The target was the RRM domain of RNA-binding protein 44 from zebrafish (Danio rerio), and the binder was a 120-residue nanobody (VHH). The site lay almost entirely on the target's β-strands, where aliphatic and aromatic side chains sat among cysteines and small polar residues.

Target sequence: SLLCITCLPGNITEHEVLLWFEKYNPTNVCISAFSNNTRAAIVYLKSYIDAKAAVEDLNGRSLQGHAVQVVHLSG

Starting nanobody: QVQLQESGGGLVQAGGSLRLSCAASGSIDILIPMGWYRQAPGKQRELVAHSIRGGGTTYADSVKGRFTISRDNAKNTVYLQMNSLKPEDTAVYYCNALILLRGMRLEQYWGQGTQVTVSS

A model of the two together, with the target as the first chain:
Amino acid sequence: SLLCITCLPGNITEHEVLLWFEKYNPTNVCISAFSNNTRAAIVYLKSYIDAKAAVEDLNGRSLQGHAVQVVHLSG
Amino acid sequence: QVQLQESGGGLVQAGGSLRLSCAASGSIDILIPMGWYRQAPGKQRELVAHSIRGGGTTYADSVKGRFTISRDNAKNTVYLQMNSLKPEDTAVYYCNALILLRGMRLEQYWGQGTQVTVSS
Repeated sequence: SLLCITCLPGNITEHEVLLWFEKYNPTNVCISAFSNNTRAAIVYLKSYIDAKAAVEDLNGRSLQGHAVQVVHLSG
Repeated sequence: QVQLQESGGGLVQAGGSLRLSCAASGSIDILIPMGWYRQAPGKQRELVAHSIRGGGTTYADSVKGRFTISRDNAKNTVYLQMNSLKPEDTAVYYCNALILLRGMRLEQYWGQGTQVTVSS
């Protein structure tokens, strides 16, 4: 399962993203600049159940003062 | 490489409608968020609308109820239907996309922009 996270702080690191998702057992992450002064990430999870739980838990939450968006990518 | 090409801009009278298109081409694995930003002369670029693959849509408050974003994933294309246009909608509209490329590379792309002019 892939999750897309947007509205991340513009200085967020891959390590910080992995820590934020750690209870959902992420296997990999990639990050890119996105829009003005934010970053977006793709987080890789083996478990579909963990992916759904992560979206329900983390979507709309604040990270370093930024309300982040977490979306499960279908497919 | 990936390119984004906007189309559909132009001159329209207030109250009118335009439909913008943005097509992504090149070596694309997954087209993820795709959206529209606009910039009027002397102003900062601002979000108009986002569509995330498999997710919801987001609109700026100034365009809610008037603009609709949609996407055609088979064509790697996003559309912005702009209704009830106002002179304050006059701006260059830019397509923005986040694309997962082969080799697990995630990259942001911007189009060249398309001018929308709304006369009173």

Numbering is sequential along each chain and follows no antibody scheme. All structures and outcomes here were computed, and none was confirmed by experiment.

In the starting model, Ile32 of the nanobody's CDR1 rested on target Cys4, Ile42 and Leu73, while binder Pro33, His50, Leu98 and Gln108 gathered around target Phe34. In CDR3, Leu106 lay across target Cys30, Ile31, Ser32, Ala41 and Ile42, and Met104 reached target Tyr44. Ile52 of CDR2 met target Val71, and framework Tyr37 hydrogen-bonded to target Ser35. Each mutant was compared with the parent sequence, meaning the best design up to that point.

## L106P

L106P, in CDR3, was predicted to be harmful. Leu106 had covered target Cys30 to Ser32, Ala41 and Ile42, and had made a backbone hydrogen bond to Ser32. The mutant could not be placed reliably on the target, so its contacts were unknown. Proline lacks both leucine's reach and a backbone NH, and either loss could have mattered beside a strand. Leucine stayed.

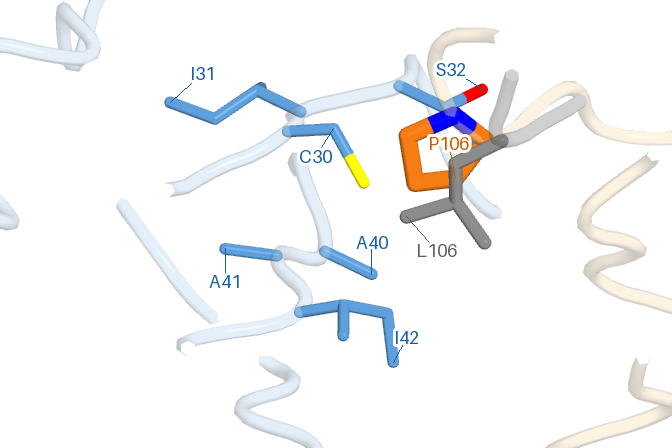
L106P laid onto the earlier design's pose near target Cys30 to Ser32 and Ala40 to Ile42, with the old side chain gray, the new one orange and target residues blue. Here and below, any dashes link polar atoms that lie close in one sampled model; the text follows the consensus of the predictions, so the two can differ.

## P33V

The CDR1 mutant P33V outperformed the parent sequence in silico and replaced it. Pro33 had touched target Cys4 and Phe34, whereas Val33 kept only Phe34, so added contact did not explain the gain. Valine may have fitted the aromatic ring better, or the loop may have benefited from losing proline's backbone constraint.

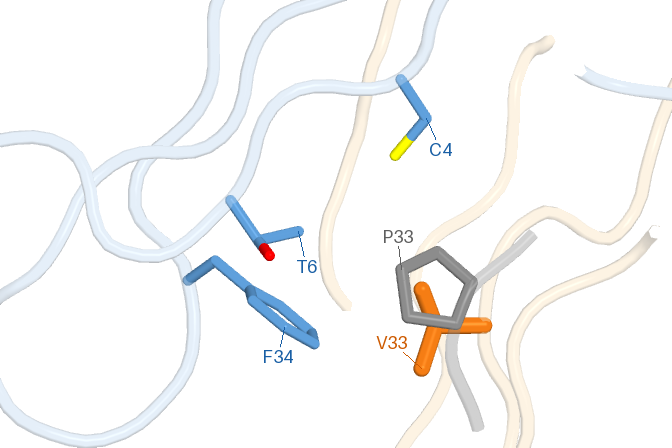
P33V beside target Cys4, Thr6 and Phe34.

## N96H and M104W

Together, the CDR3 mutations N96H and M104W gave a better predicted binder, and both were carried forward. Asn96 had only grazed target Phe34, and His96 settled against it. Met104 had by then been touching target Asn28 and Tyr44; Trp104 kept these, spread over Leu2, Val29, Cys30 and Ile42, and hydrogen-bonded to the Val29 backbone. Binder Gln108 also shifted its hydrogen bond from the backbone of target Ser35 to that of Phe34. The broad indole seemed well suited to this largely hydrophobic patch, but the gain could not be assigned to either mutation alone.

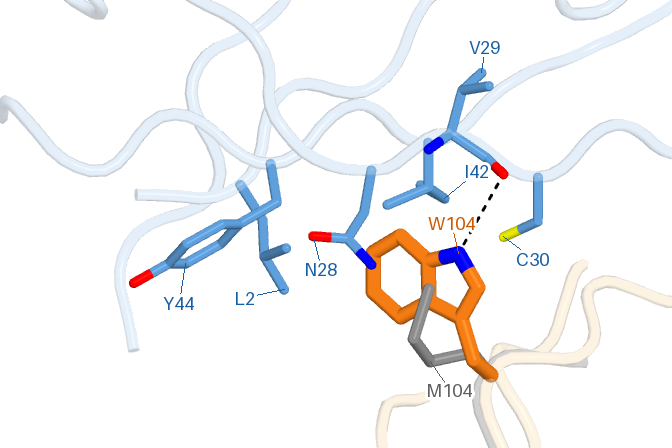
M104W with target Leu2, Asn28, Val29, Cys30, Ile42 and Tyr44.

## G56S

G56S, in CDR2, was predicted to be harmless but brought no gain, and it was not kept. Gly56 had made no consistent contact, while Ser56 formed a hydrogen bond to target Gln69. Such a bond may be worth little at the edge of an interface, where water can satisfy both partners equally well.

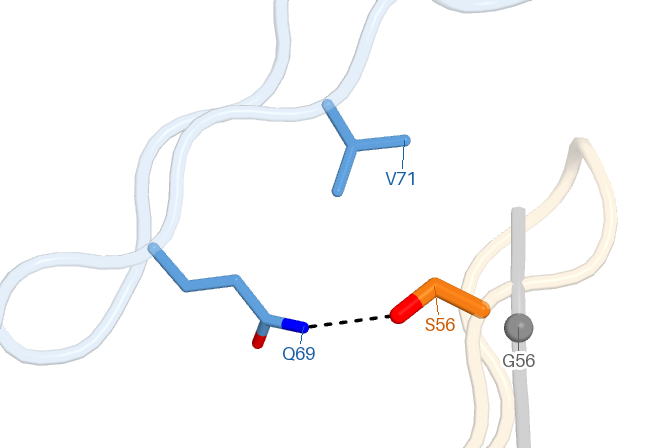
G56S near target Gln69 and Val71.

## L98F

With L98F in CDR3, the nanobody became a much poorer predicted binder, so leucine was retained. Leu98 had sat against target Phe34 and Ala40. Phe98 kept both and added Ser32, but binder Leu106 lost target Ala41, and binder Gln108 lost its bond to the Phe34 backbone. The larger, stiffer ring probably crowded its CDR3 neighbours out of position.

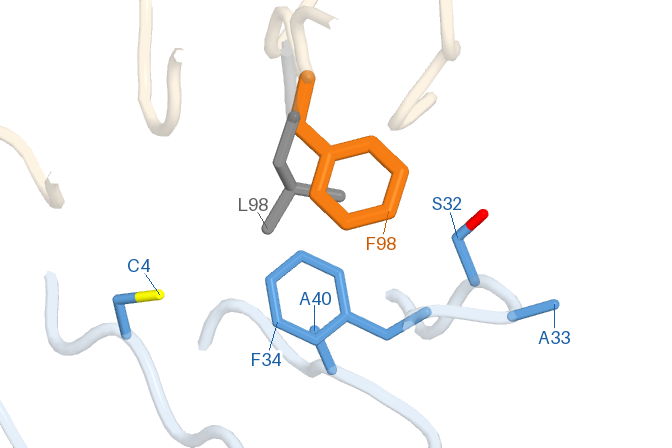
L98F among target Cys4, Ser32, Ala33, Phe34 and Ala40.

## I30L

The CDR1 mutant I30L performed about as well as the parent sequence in silico and was set aside. Ile30 had brushed target Leu2, and Leu30 made similarly faint contact with Leu2 and Leu73. With so little of either side chain engaged, exchanging isomers presumably changed little.

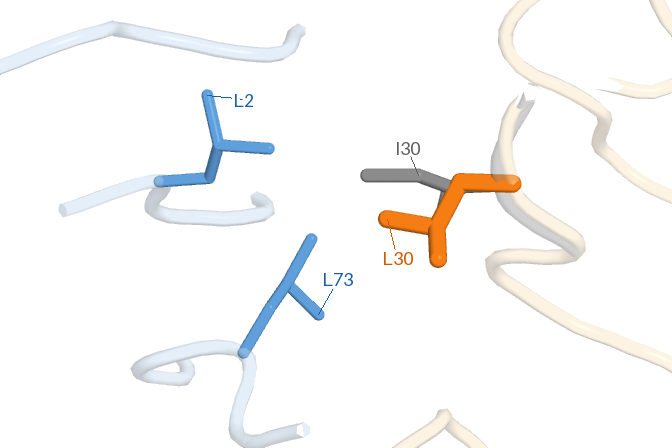
I30L near target Leu2 and Leu73.

## L106F

L106F was predicted to be very harmful and was discarded. Phe106 touched the same target residues as leucine, but the backbone hydrogen bond to target Ser32 disappeared. Binder Trp104 lost both its contact and its bond with target Val29, and binder Gln108 traded its bond to the Phe34 backbone for one to Ser32. New interactions, from binder Thr57 to target Gln69 and binder Leu100 to target Ile42, did not compensate. The pattern suggested that CDR3 had to rearrange to accommodate the ring.

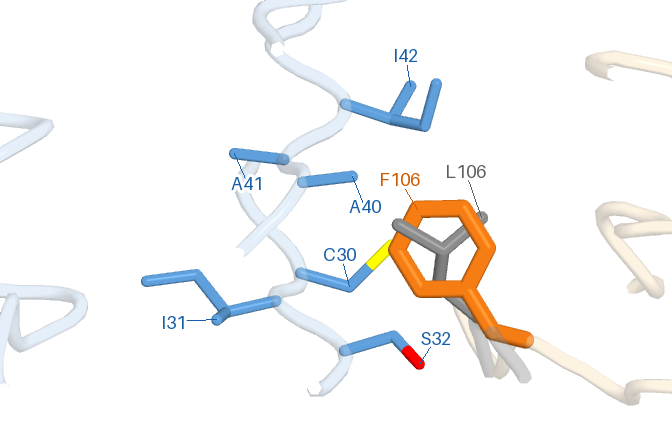
L106F against target Cys30 to Ser32 and Ala40 to Ile42.

## E107T

E107T, in CDR3, was predicted to be neutral, and the parent sequence stood. Glutamate and threonine each only skimmed target Ser32. Neither the negative charge nor the longer side chain appeared to matter much, even directly beside the closely engaged Leu106 of the binder.

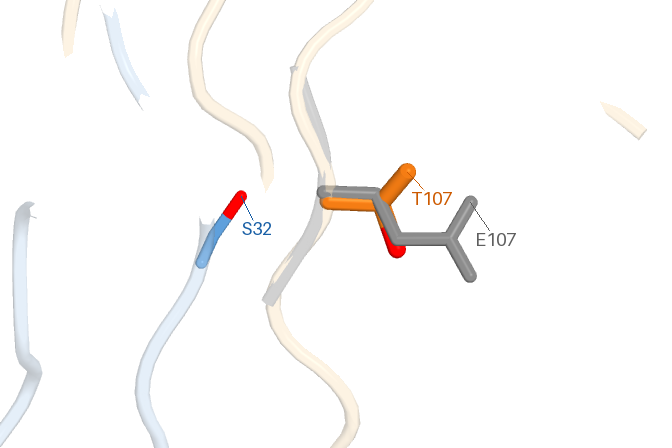
E107T beside target Ser32.

## W104F

W104F gave a comparable predicted binder, and tryptophan stayed. Phe104 still covered target Asn28, Val29, Cys30 and Ile42, but gave up Leu2, Tyr44 and the hydrogen bond to Val29. The bond from binder Gln108 to the target Phe34 backbone also went. An aromatic face over the middle of this patch was apparently enough, and neither hydrogen bond seemed essential.

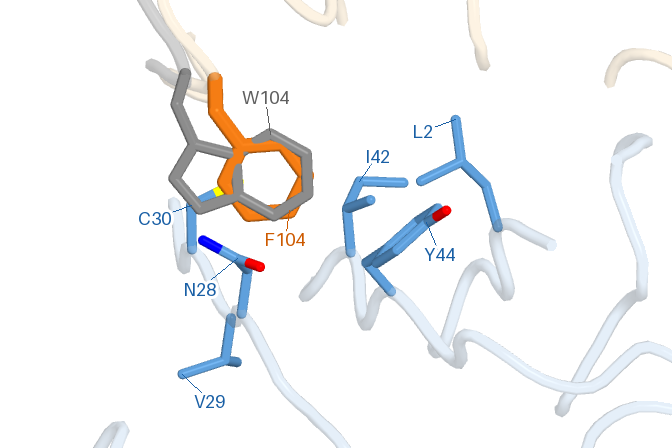
W104F with target Leu2, Asn28, Val29, Cys30, Ile42 and Tyr44.

## I30D and G54Y

The mutant combining I30D in CDR1 with G54Y in CDR2 underperformed in silico, and neither mutation was kept. Asp30, like isoleucine, lay just within reach of target Leu2. Gly54 had lightly touched target His72 and Ser74, whereas Tyr54 leaned on Ser74 and Gly75 at the end of the chain. The contacts offered no clear cause. A charge near the target leucine or the loss of a flexible glycine could have been responsible, but the two were not separated.

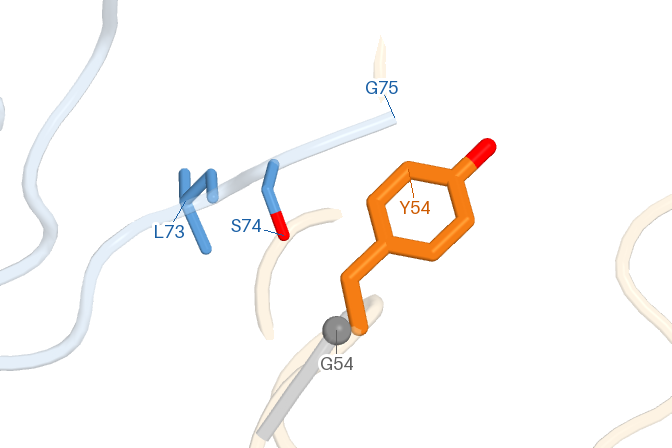
G54Y near target Leu73, Ser74 and Gly75.

## V33I

V33I was predicted to be helpful, and this mutant became the parent sequence. Both valine and isoleucine contacted target Phe34, so no new partner accounted for the improvement. Isoleucine keeps valine's β-branch and adds one carbon, which may have filled the space beside the ring more snugly.

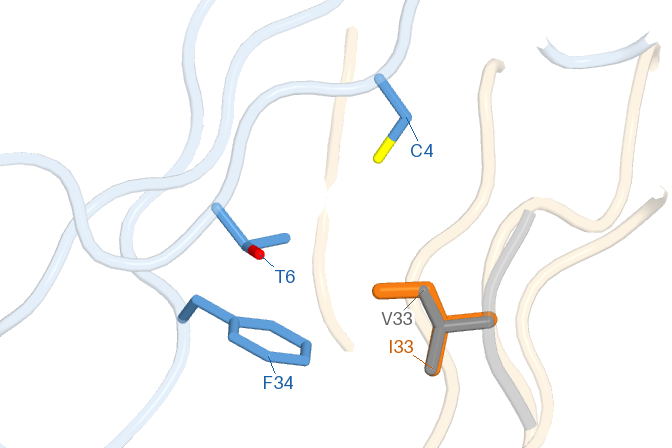
V33I beside target Cys4, Thr6 and Phe34.

## W104I

W104I made a poorer predicted binder and was dropped. In the current parent sequence, Trp104 no longer showed its hydrogen bond but still spanned target Leu2, Asn28, Val29, Cys30, Ile42 and Tyr44. Ile104 managed only glancing contact with Cys30 and Tyr44. Since phenylalanine had been tolerated, the position seemed to need the reach and flat surface of a ring as well as hydrophobicity.

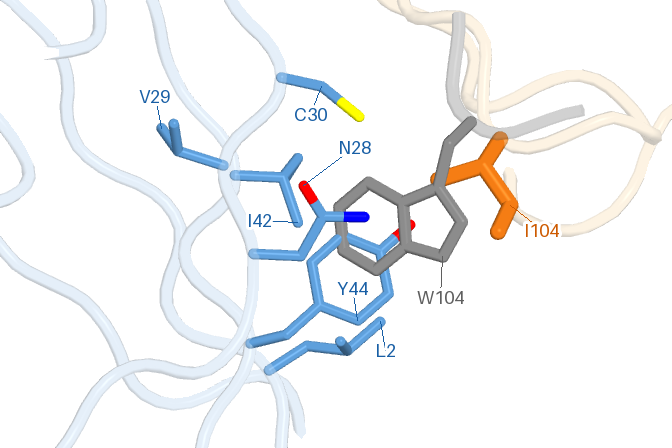
W104I with target Leu2, Asn28 to Cys30, Ile42 and Tyr44.

## I33V and W104S

Pairing I33V with W104S was predicted to be harmful, and the parent sequence was unchanged. Val33 still met target Phe34. Ser104 hydrogen-bonded to target Tyr44 but surrendered the broad coverage of tryptophan. Valine had already fared worse than isoleucine at binder position 33, so the serine could not take all the blame, although one polar bond was probably a poor exchange for an aromatic surface.

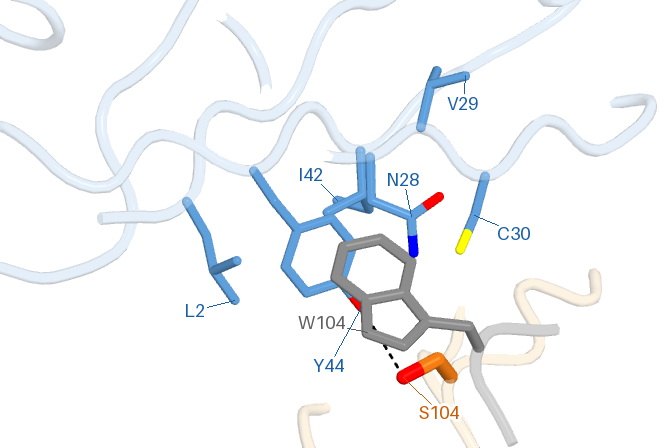
W104S with target Leu2, Asn28 to Cys30, Ile42 and Tyr44.

## L106I

L106I underperformed the parent sequence in silico and was not adopted. Ile106 kept leucine's contacts with target Cys30, Ile31, Ser32, Ala41 and Ile42. The only visible loss was the bond from binder Gln108 to the target Phe34 backbone, which W104F had shed without penalty. More plausibly, moving the branch next to the backbone spoiled a close fit to the strands.

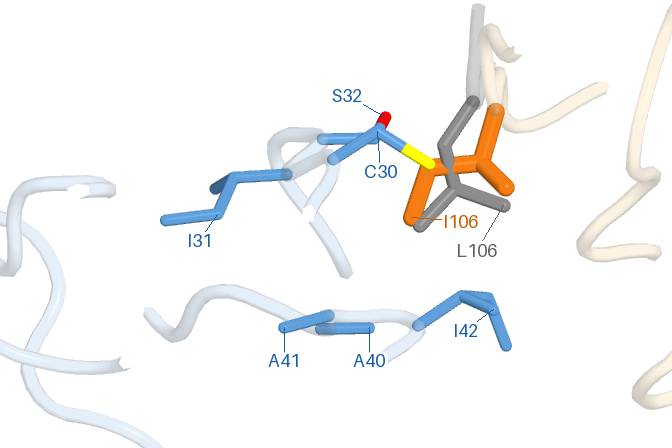
L106I against target Cys30 to Ser32 and Ala40 to Ile42.

## I32M and G55I

I32M in CDR1 and G55I in CDR2 together produced a far poorer predicted binder, and both were discarded. Met32 held on to target Ile42 and Leu73 but lost Cys4, while Ile55 pressed against target Val71, which glycine had scarcely reached. Binder His50 and Ile52 gained contact with target Phe34 and Cys4, respectively, and binder Leu98 lost target Ala40. Flexible methionine may have fitted less well than isoleucine, or the added bulk may have strained CDR2; this mutant could not distinguish the two.

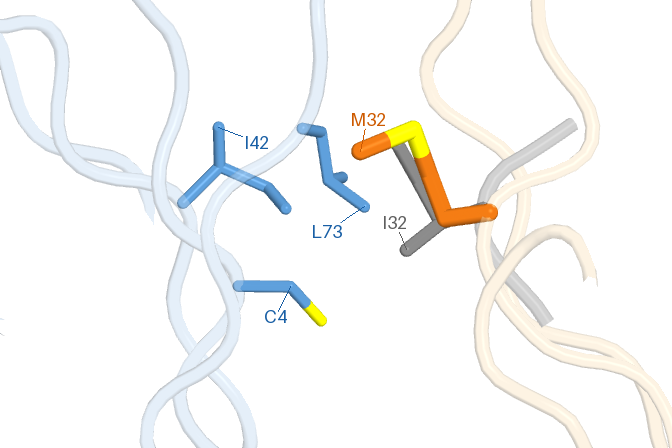
I32M with target Cys4, Ile42 and Leu73.

## I32Y and R53K

The combination of I32Y in CDR1 and R53K in CDR2 was predicted to be strongly harmful and was not kept. Ile32 had nestled against target Cys4, Ile42 and Leu73, and Arg53 had made marginal contact with Leu73. No dependable pose emerged for the mutant. A bulky, hydroxyl-bearing tyrosine on that hydrophobic patch was the likelier culprit, though a contribution from the lysine could not be excluded.

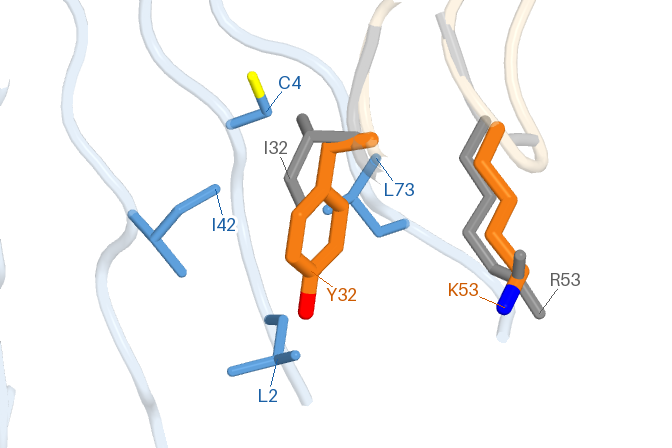
I32Y and R53K with target Leu2, Cys4, Ile42 and Leu73.

## I30P

I30P underperformed in silico, so isoleucine remained. Pro30 lost only a faint contact with target Leu2, but the changes spread further. Binder Tyr37 and Gln108 lost their hydrogen bonds to target Ser35 and the Phe34 backbone, and binder Leu98 left target Ala40, while binder His50 and Ile52 picked up target Phe34 and Cys4. Because leucine had been tolerated here, proline probably acted through the backbone, reshaping CDR1 and altering how the nanobody sat.

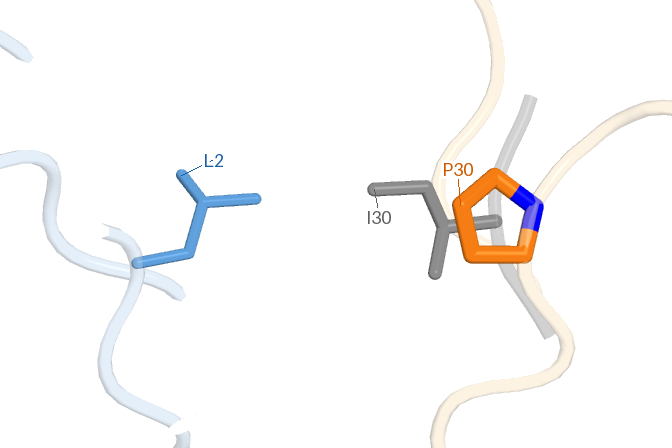
I30P near target Leu2.

## The resulting design

The best design carried P33I (reached by way of valine), N96H and M104W. It was a far better predicted binder than the starting nanobody, although its interface was modelled with only moderate confidence.

Final sequence: QVQLQESGGGLVQAGGSLRLSCAASGSIDILIIMGWYRQAPGKQRELVAHSIRGGGTTYADSVKGRFTISRDNAKNTVYLQMNSLKPEDTAVYYCHALILLRGWRLEQYWGQGTQVTVSS

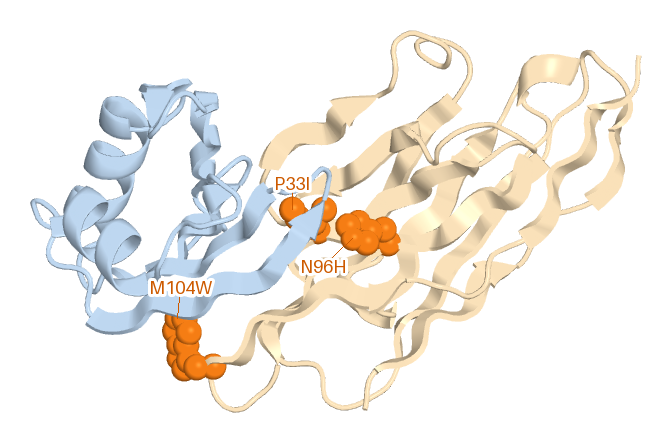
The whole final complex, with the target pale blue, the binder pale orange and the side chains that differ from the start shown as orange spheres.

## What this target wanted

The predictions favored closely fitted hydrophobic side chains across the target's strands. At binder position 106, leucine suited the surface formed by target Cys30 to Ser32, Ala41 and Ile42 better than proline, phenylalanine or even isoleucine. Position 104 favored an aromatic ring, tryptophan or phenylalanine, over target Asn28 to Cys30 and Ile42. Around target Phe34, the preferred binder residues were isoleucine at 33 and leucine at 98, accompanied by Gln108 and His96, whose individual contributions were never isolated. Binder Ile32, on target Cys4, Ile42 and Leu73, also looked worth preserving, though it was changed only in double mutants. Binder Tyr37 and Ile52 completed the interface at target Ser35 and Val71 and went untested.

The predictions argued against phenylalanine at binder positions 98 and 106, smaller non-aromatic residues at 104, and proline at 30, 33 or 106. Mild changes at the periphery, at binder positions 30, 56 and 107, made little difference. An extra contact or hydrogen bond did not reliably improve predicted binding, and the models appeared to favor a side chain whose size and shape let its neighbours stay in place.